The binder covered a surface made of a helix, neighbouring strands and loops, where exposed hydrophobic side chains lay among arginines. The target was a DUF7271 domain-containing protein from Glycine soja, possibly a single domain of it, and the binder was a 65-residue minibinder. All structures and binding outcomes described here were computed, and none was measured.

Target sequence: MSTQSSFFSNAGPSNMMARTRFTVAFRVQKNIIEVLLTYHRQWRPYYPTYVLFDYNGTKHFVRVCKYGTRCFFADGLKEFRRTHDINDSVIIQFFAASKDTSLEVGIMGPILRQTCRRFFQQQL

Starting binder: MKGYSKEQKFMVLQFLLQIMAEDKKEALELYEMFKKTGMSVDEFVKNMEKLSGLDFSEFIEQYLN

A model of the two together, with the target as the first chain:
């Protein structure tokens, strides 16, 4: 349950945010996931070195790499794929309690590439 | 719809096309196709939810906030 109002952060201490989610593509040809800015900015100014992916009761250490204003999950993703037989590109959702470094992970499904293309072709 | 600005809707469109595409080149191709259809982002989102069976509203909100 979340319902804390946060409007603008140019004043004193900001209101706490409720648990957040974010969704990204985890592509089969990439061993890296860019973390959504609106999610990782809540770690500022101190970013964790590692997070835990909590998937199906199994925890995986995944390294956090920051390059300028961009933030990535990197080392550990290959092991995560191998352990769970994730051989395709998938839509993946992360759940975290406020500023938590233990992320609940959900695999929402395969990327729906052909559905979108076919739809546009039918409209043209 | 939803009270999102034109810029926020554009960001949602880019996000969804990148999710649907295999790579950035394909995402750009899909964007060109989208523009040719003349549909709004609102229409696109509704149609993709219908065709995929997925609920995009929750993660769109989280993506933008």
């Amino acid at each position: 349950m979340s319902t804390q109002s946060s409007f603008f952060s140019n004043a004193g201490p900001s209101n706490m945010m409720a648990r957040t989610r974010f969704t990204v593509a985890f592509r089969v040809q990439k061993n890296i996931i860019e973390v959504l800015l609106t999610y990782h900015r809540q770690w500022r100014p101190y970013y964790p070195t590692y997070v835990l992916f909590d998937y199906n009761g199994t925890k995986h250490f995944v390294r956090v790499c920051k390059y300028g204003t961009r933030c990535f999950f990197a080392d550990g993703l290959k092991e995560f794929r191998r352990t769970h037989d994730i051989n395709d590109s998938v839509i993946i959702q992360f759940f975290a309690a406020s500023k938590d470094t233990s992320l609940e992970v959900g695999i929402m499904g395969p990327i729906l590439r052909q559905t979108c293309r076919r739809f546009f072709q039918q409209q043209l | 719809m939803k009270g999102y600005s034109k810029e926020q809707k554009f960001m949602v469109l880019q996000f969804l096309l990148q999710i649907m595409a295999e790579d950035k080149k394909e995402a750009l191709e899909l964007y060109e196709m989208f523009k040719k259809t003349g549909m709004s982002v609102d229409e696109f989102v509704k149609n993709m939810e219908k065709l995929s069976g997925l609920d995009f509203s929750e993660f769109i909100e989280q993506y933008l906030n």

At the start, the binder's second and third helices lay against target C116, F119 and F120, and its glutamates paired with target R113 and R117. Its first helix and the following loop reached target V24, A25 and R27. Each mutant was built on the best design so far and compared with it.

## Mutant 1: L16E and L30F

With L16E and L30F, predicted affinity was much higher. In the binder's second helix, F30 kept the leucine's contacts with target C116, R117 and F120 and also reached R113. An aromatic ring plausibly suited this mix of hydrophobic groups and arginine stems. Position 16, in the first helix, had no steady contact before or after, though neither change was tested alone. Both were carried forward.

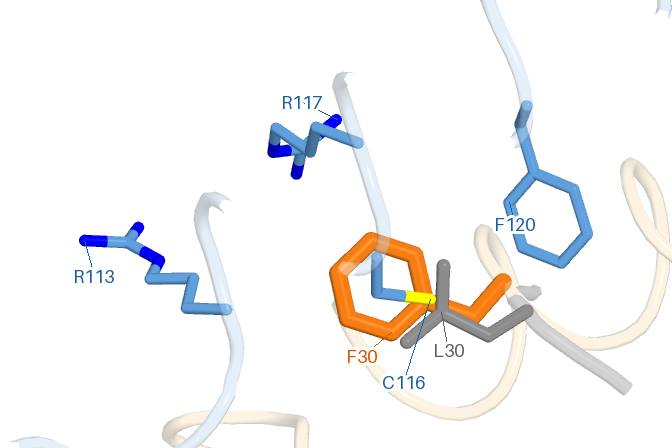
L30F beside target R113, C116, R117 and F120, with the old side chain gray, the new one orange and target residues blue. Each close-up shows one of several predicted models, with close polar atoms joined by dashes; a bond that most other predictions lack is treated as absent in the text.

## Mutant 2: Q18D and F30W

Q18D with F30W sharply reduced predicted binding. D18, in the first helix, kept the backbone hydrogen bond to target R27, and W30 touched the same residues as F30. However, binder M20 lost its backbone bond to target R113, and binder E29 its salt bridge to R117. The bulkier ring may have disturbed the fit, but the added charge at 18 could also have mattered.

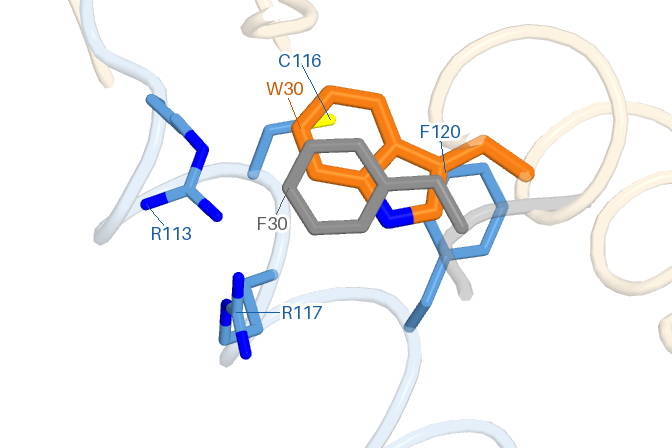
F30W among target R113, C116, R117 and F120.

## Mutant 3: M20V and Q62Y

Predicted binding was greatly reduced by M20V and Q62Y, and the binder could not be placed reliably. M20, in the loop after the first helix, had rested against target L112 and C116, while Q62, in the fourth helix, had only grazed R19 and T38. Branched valine might have strained the loop, but there were no dependable new contacts to judge from.

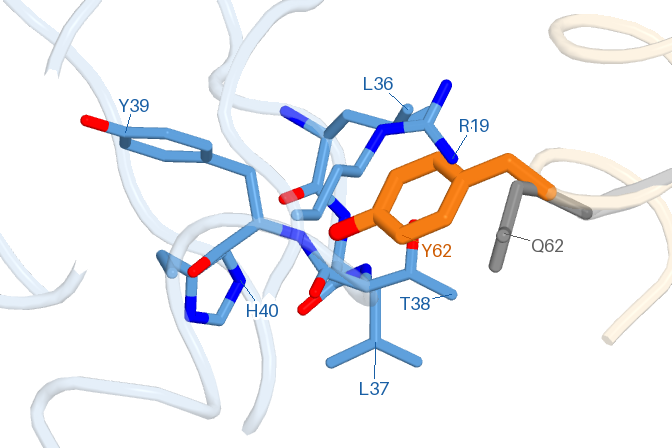
Q62Y laid onto the earlier design's pose, near target R19, L37 and T38.

## Mutant 4: Q18E and E26Q

Combining Q18E and E26Q gave much lower predicted affinity and an uncertain pose. E26, in the second helix, had formed salt bridges with target R113 and R117, which neutral glutamine could not reproduce. That loss was a plausible cause, although the change at 18 also put a new charge near target R27.

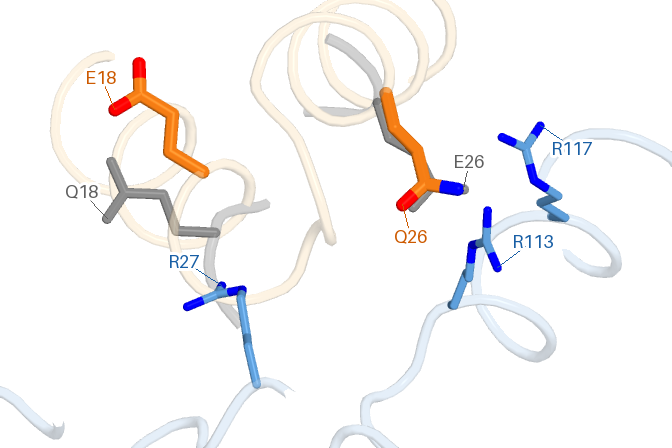
E26Q and Q18E laid onto the earlier design's pose, with target R27, R113 and R117.

## Mutant 5: M20G and Q62E

M20G and Q62E improved predicted binding, and the pose shifted. G20 gave up the methionine's contacts with target L112 and C116, while E62 settled against T38. Binder F15 now met target C116 and F120, and binder L17 formed a backbone hydrogen bond with the target strand at A25. Glycine's flexibility may have let the first helix reseat. This became the best design so far.

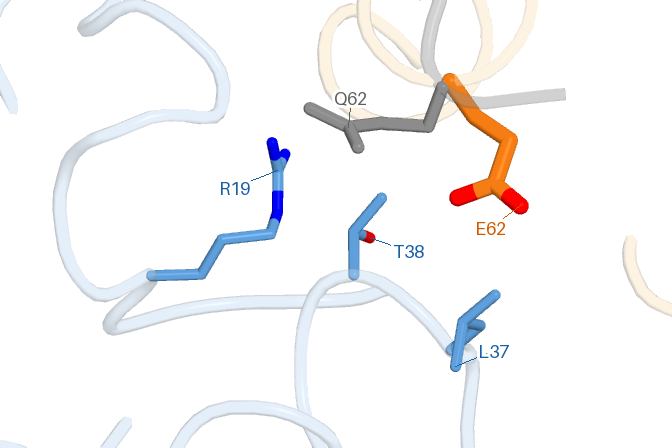
Q62E near target R19, L37 and T38.

## Mutant 6: A21Q and L51I

For A21Q with L51I, predicted affinity was lower. Q21, in the loop, kept the backbone bond to target R27 and added contact with R113. In the third helix, I51 still touched target F119 but no longer T115, and binder M48 lost F119. Binder E29 also lost its bridge to target R117. Isoleucine's branching may have loosened the packing.

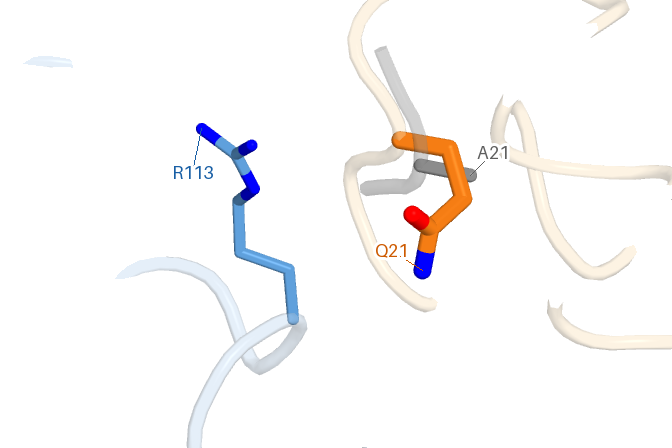
A21Q beside target R113.

## Mutant 7: L17N and E58D

Predicted binding was improved with L17N and E58D. N17 kept the backbone bond to target A25 and exchanged contact with L36 for a hydrogen bond to E34, which leucine's side chain could not offer. In the fourth helix, the shorter D58 formed a salt bridge with target R19 instead of R21 and kept its bond to the T23 backbone. Binder E16 also gained a bridge to target R27. Better polar pairing probably helped, and both changes were carried forward.

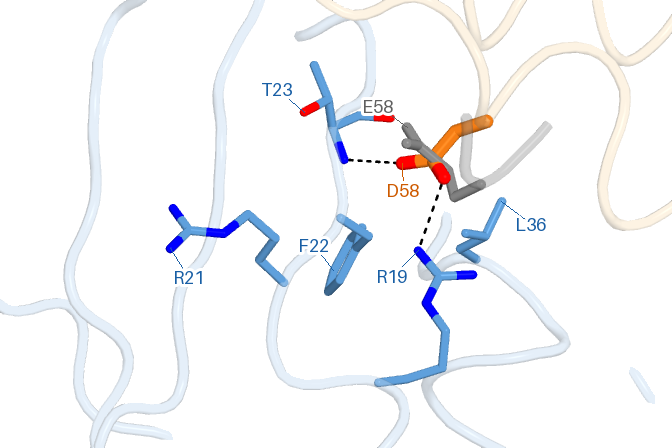
E58D with target R19, R21, F22, T23 and L36.

## Mutant 8: E16R and F30Y

The pair E16R and F30Y lowered predicted affinity. R16 replaced the salt bridge to target R27 with a positive charge close to R27 and K30, where repulsion would be expected. Y30 added a hydrogen bond to the target R113 backbone, but binder I19 lost its own bond there, and binder E29 lost its bridge to target R117.

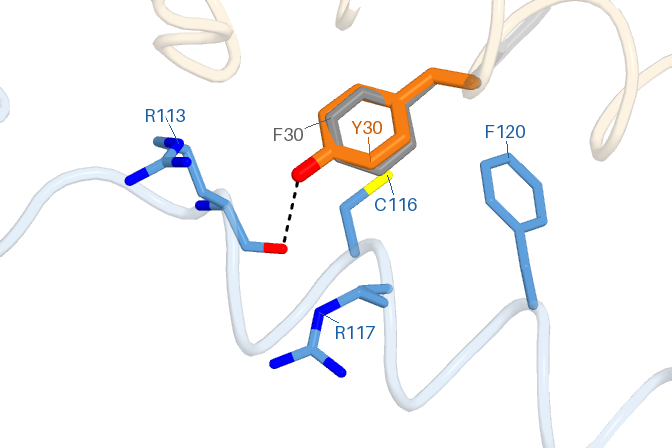
F30Y among target R113, C116, R117 and F120.

## Mutant 9: A21I and M48K

When A21I was combined with M48K, predicted binding was reduced. I21 touched target R113 but lost the backbone bond to R27. In the third helix, M48 had lain against target C116, whereas K48 made no lasting contact. A charged side chain was probably a poor match for that hydrophobic patch.

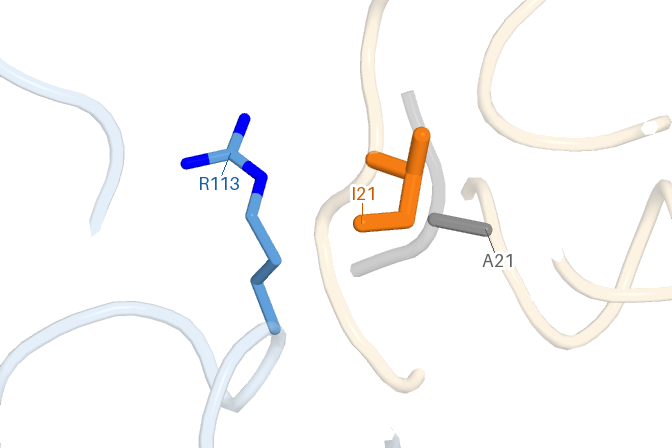
A21I beside target R113.

## Mutant 10: E16F and F30Y

E16F and F30Y gave far lower predicted affinity. F16 left target R27 for C116 and F120, which binder F15 no longer touched, and binder N17 lost its backbone bond to target A25. Y30 hydrogen-bonded to target R117 and the R113 backbone. Mutant 8 also carried Y30 and fell less, suggesting that a hydrophobic residue at 16 pulled the first helix out of register.

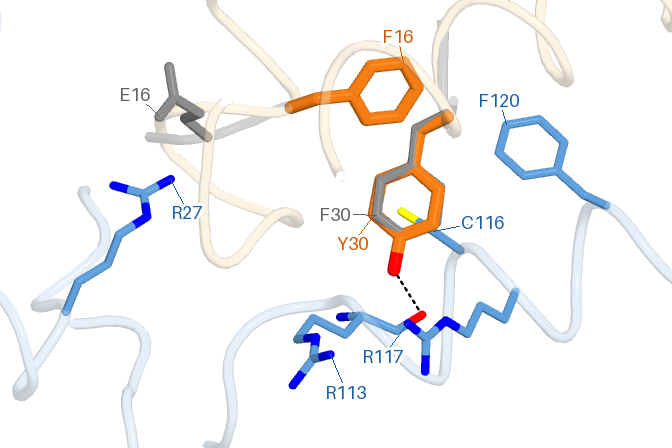
F30Y and E16F with target R27, R113, C116, R117 and F120.

## Mutant 11: K2S and D42K

After K2S and D42K, predicted binding was essentially unchanged. Position 2, in the opening loop, and position 42, in the third helix, stayed clear of the target, which probably explained the tolerance. Binder E62 took over hydrogen bonding to target T38 from E61. The changes were not kept.

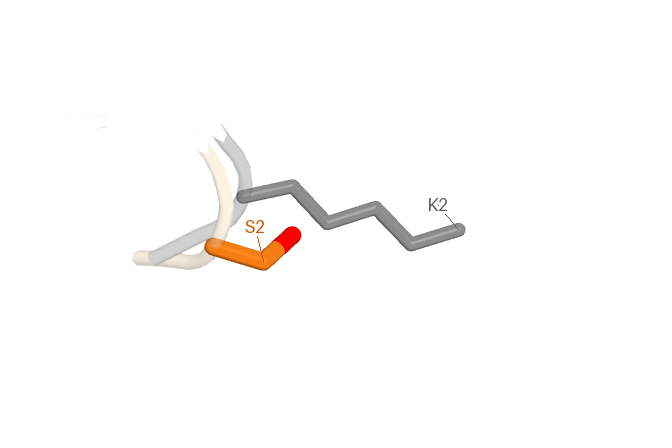
K2S, with no target residue close enough to be drawn.

## Mutant 12: E16L and E62K

Predicted affinity was much lower with E16L and E62K. L16 lost the bridge to target R27 and only brushed C116, while K62 lost the hydrogen bond to the L37 backbone. As with E16F, binder F15 left target C116 and F120, and binder N17 left A25. This again suggested that the pose favored an acid at 16, though the charge reversal at 62 may have contributed.

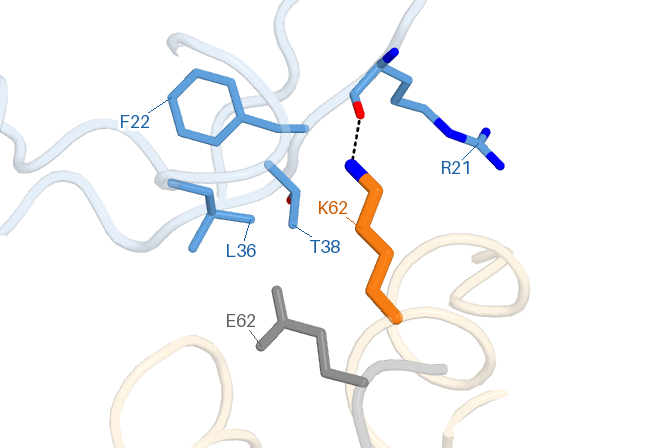
E62K near target R21, F22, L36 and T38, with the old binder laid onto the new pose.

## Mutant 13: F34L and E61Q

F34L with E61Q left predicted binding about the same. In the second helix, L34 preserved the contact with target F120, so a smaller hydrophobic residue seemed sufficient. In the fourth helix, Q61 stayed against target T38 but lost the hydrogen bond to it and the salt bridge to R19. Binder D58 gained a bond to target T38, perhaps compensating. Neither change was retained.

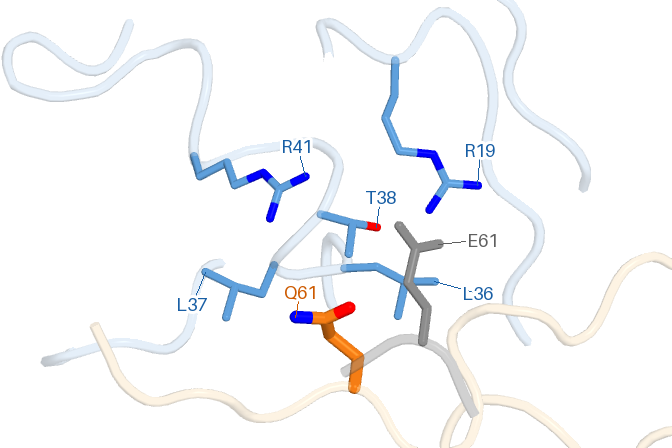
E61Q near target R19, L37, T38 and R41.

## Mutant 14: G20S and D23E

With G20S and D23E, predicted binding was greatly reduced, and no reliable pose emerged. Both original loop residues had only skimmed the target near R27, so lost contacts did not explain the result. The loop may have needed a backbone shape that glycine adopts more easily than serine.

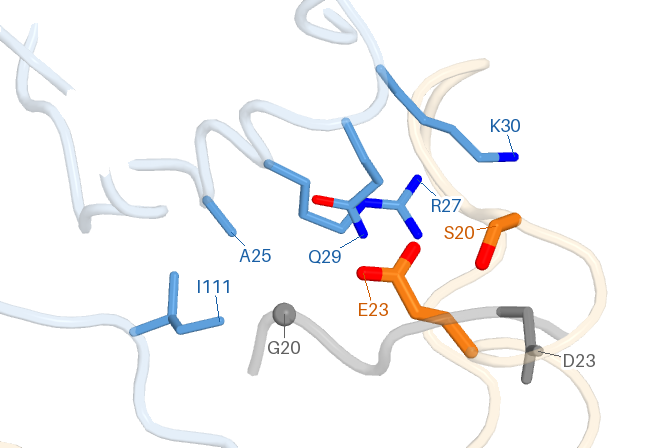
G20S and D23E laid onto the earlier design's pose, near target A25, R27, Q29, K30 and I111.

## Mutant 15: G20W and F44V

Predicted affinity was far lower for G20W and F44V. W20 reached target C116 and made a backbone bond to R113, but the first helix lost the pairings of binder E16 with target R27 and binder N17 with target E34. In the third helix, V44 touched only target F120, where F44 had also covered C116 and F119. Crowding at 20 and thinner packing at 44 were both plausible causes.

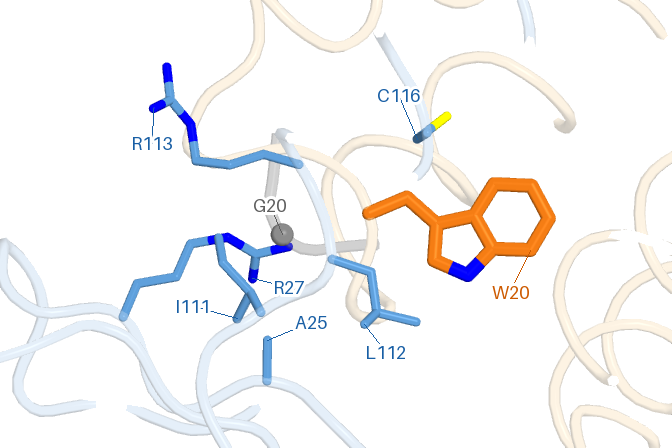
G20W among target A25, R27, L112, R113 and C116.

## Mutant 16: S52I and E61W

S52I and E61W together reduced predicted binding. I52, in the third helix, touched target L112 as serine had. W61 made no steady contact, giving up target R19 and T38. Since E61Q had been tolerated without that salt bridge, the cause was more likely tryptophan's bulk or a poor fit of isoleucine.

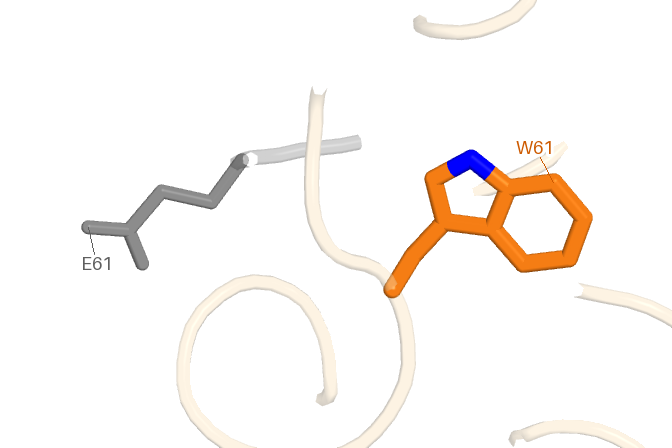
E61W, with the old binder laid onto the new pose and no target residue close enough to be drawn.

## Mutant 17: Q18M and E26N

The mutant carrying Q18M and E26N had much lower predicted affinity, and its placement was uncertain. Methionine could not replace the hydrogen bond from Q18 to the target T23 backbone, nor asparagine the salt bridges from E26 to target R113 and R117. This echoed mutant 4, but both altered the same positions, leaving their effects unseparated.

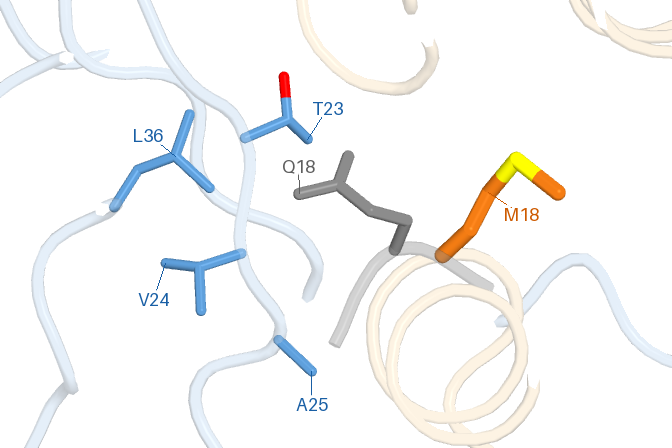
Q18M near target T23, V24, A25 and L36.

## Mutant 18: F56R and E61Q

With F56R and E61Q, predicted binding was reduced. F56, in the loop before the fourth helix, had rested on target L112, whereas R56 found no steady partner. Q61 only grazed target T38. Because E61Q was tolerated in mutant 13, the loss of hydrophobic contact at 56 was the likelier cause.

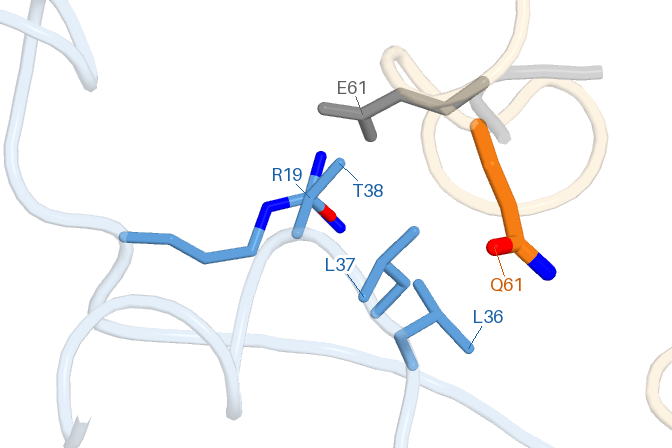
E61Q near target R19, L36, L37 and T38.

## Mutant 19: Q18S and I19D

Q18S and I19D left predicted affinity much lower, with no dependable pose. At the end of the first helix, I19 had nestled against target L112 and C116 and made backbone bonds with L112 and R113. Aspartate would put a charge on that hydrophobic spot, and serine may have been too short to reach the target T23 backbone.

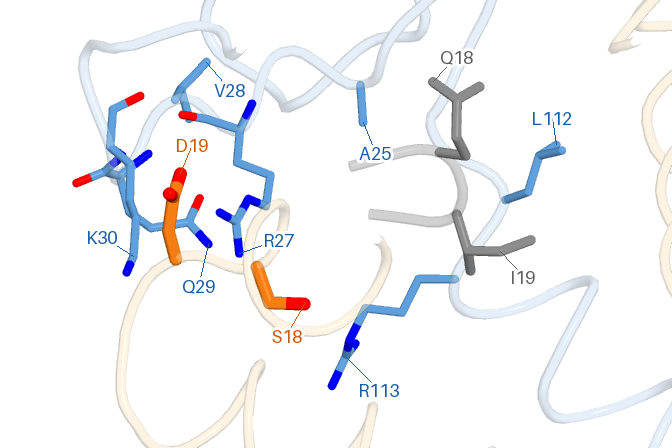
I19D and Q18S laid onto the earlier design's pose, near target A25, R27, L112 and R113.

## The best design and what the predictions favored

Mutant 7 was the best design overall, with a confidently modelled interface and much higher predicted affinity than the start. It carried L16E, L17N, M20G, L30F, E58D and Q62E.

Final binder: MKGYSKEQKFMVLQFENQIGAEDKKEALEFYEMFKKTGMSVDEFVKNMEKLSGLDFSDFIEEYLN

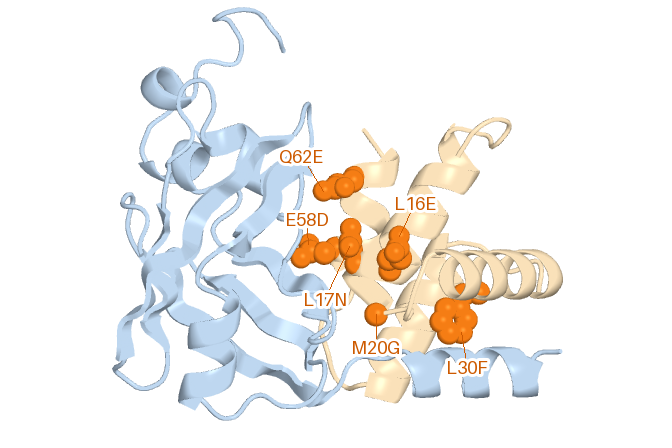
The whole final complex, with the target pale blue, the binder pale orange and side chains that differ from the start as orange spheres.

Because changes came in pairs, preferences at single positions remained inferences. The predictions favored hydrophobic cover for target L112, C116, F119 and F120, supplied by binder F15, I19, F30, F44, M48, L51 and F56. Phenylalanine fared better at 30 than tyrosine or tryptophan, while leucine served at 34.

Around that core, they favored acids facing the target's arginines: binder E16 for R27, E22 and E26 for R113, E26 and E29 for R117, and D58 for R19. Hydrogen bonds completed the interface, from binder N17 to target A25 and E34, from binder Q18 to target T23, and from binder E62 to target L37. Glycine was preferred at 20 and alanine at 21, whereas binder positions 2 and 42 tolerated change.

The predictions argued against charges at binder positions 19, 48 and 56, a smaller side chain at 44, basic or hydrophobic residues at 16, and replacing G20, Q18 or E26.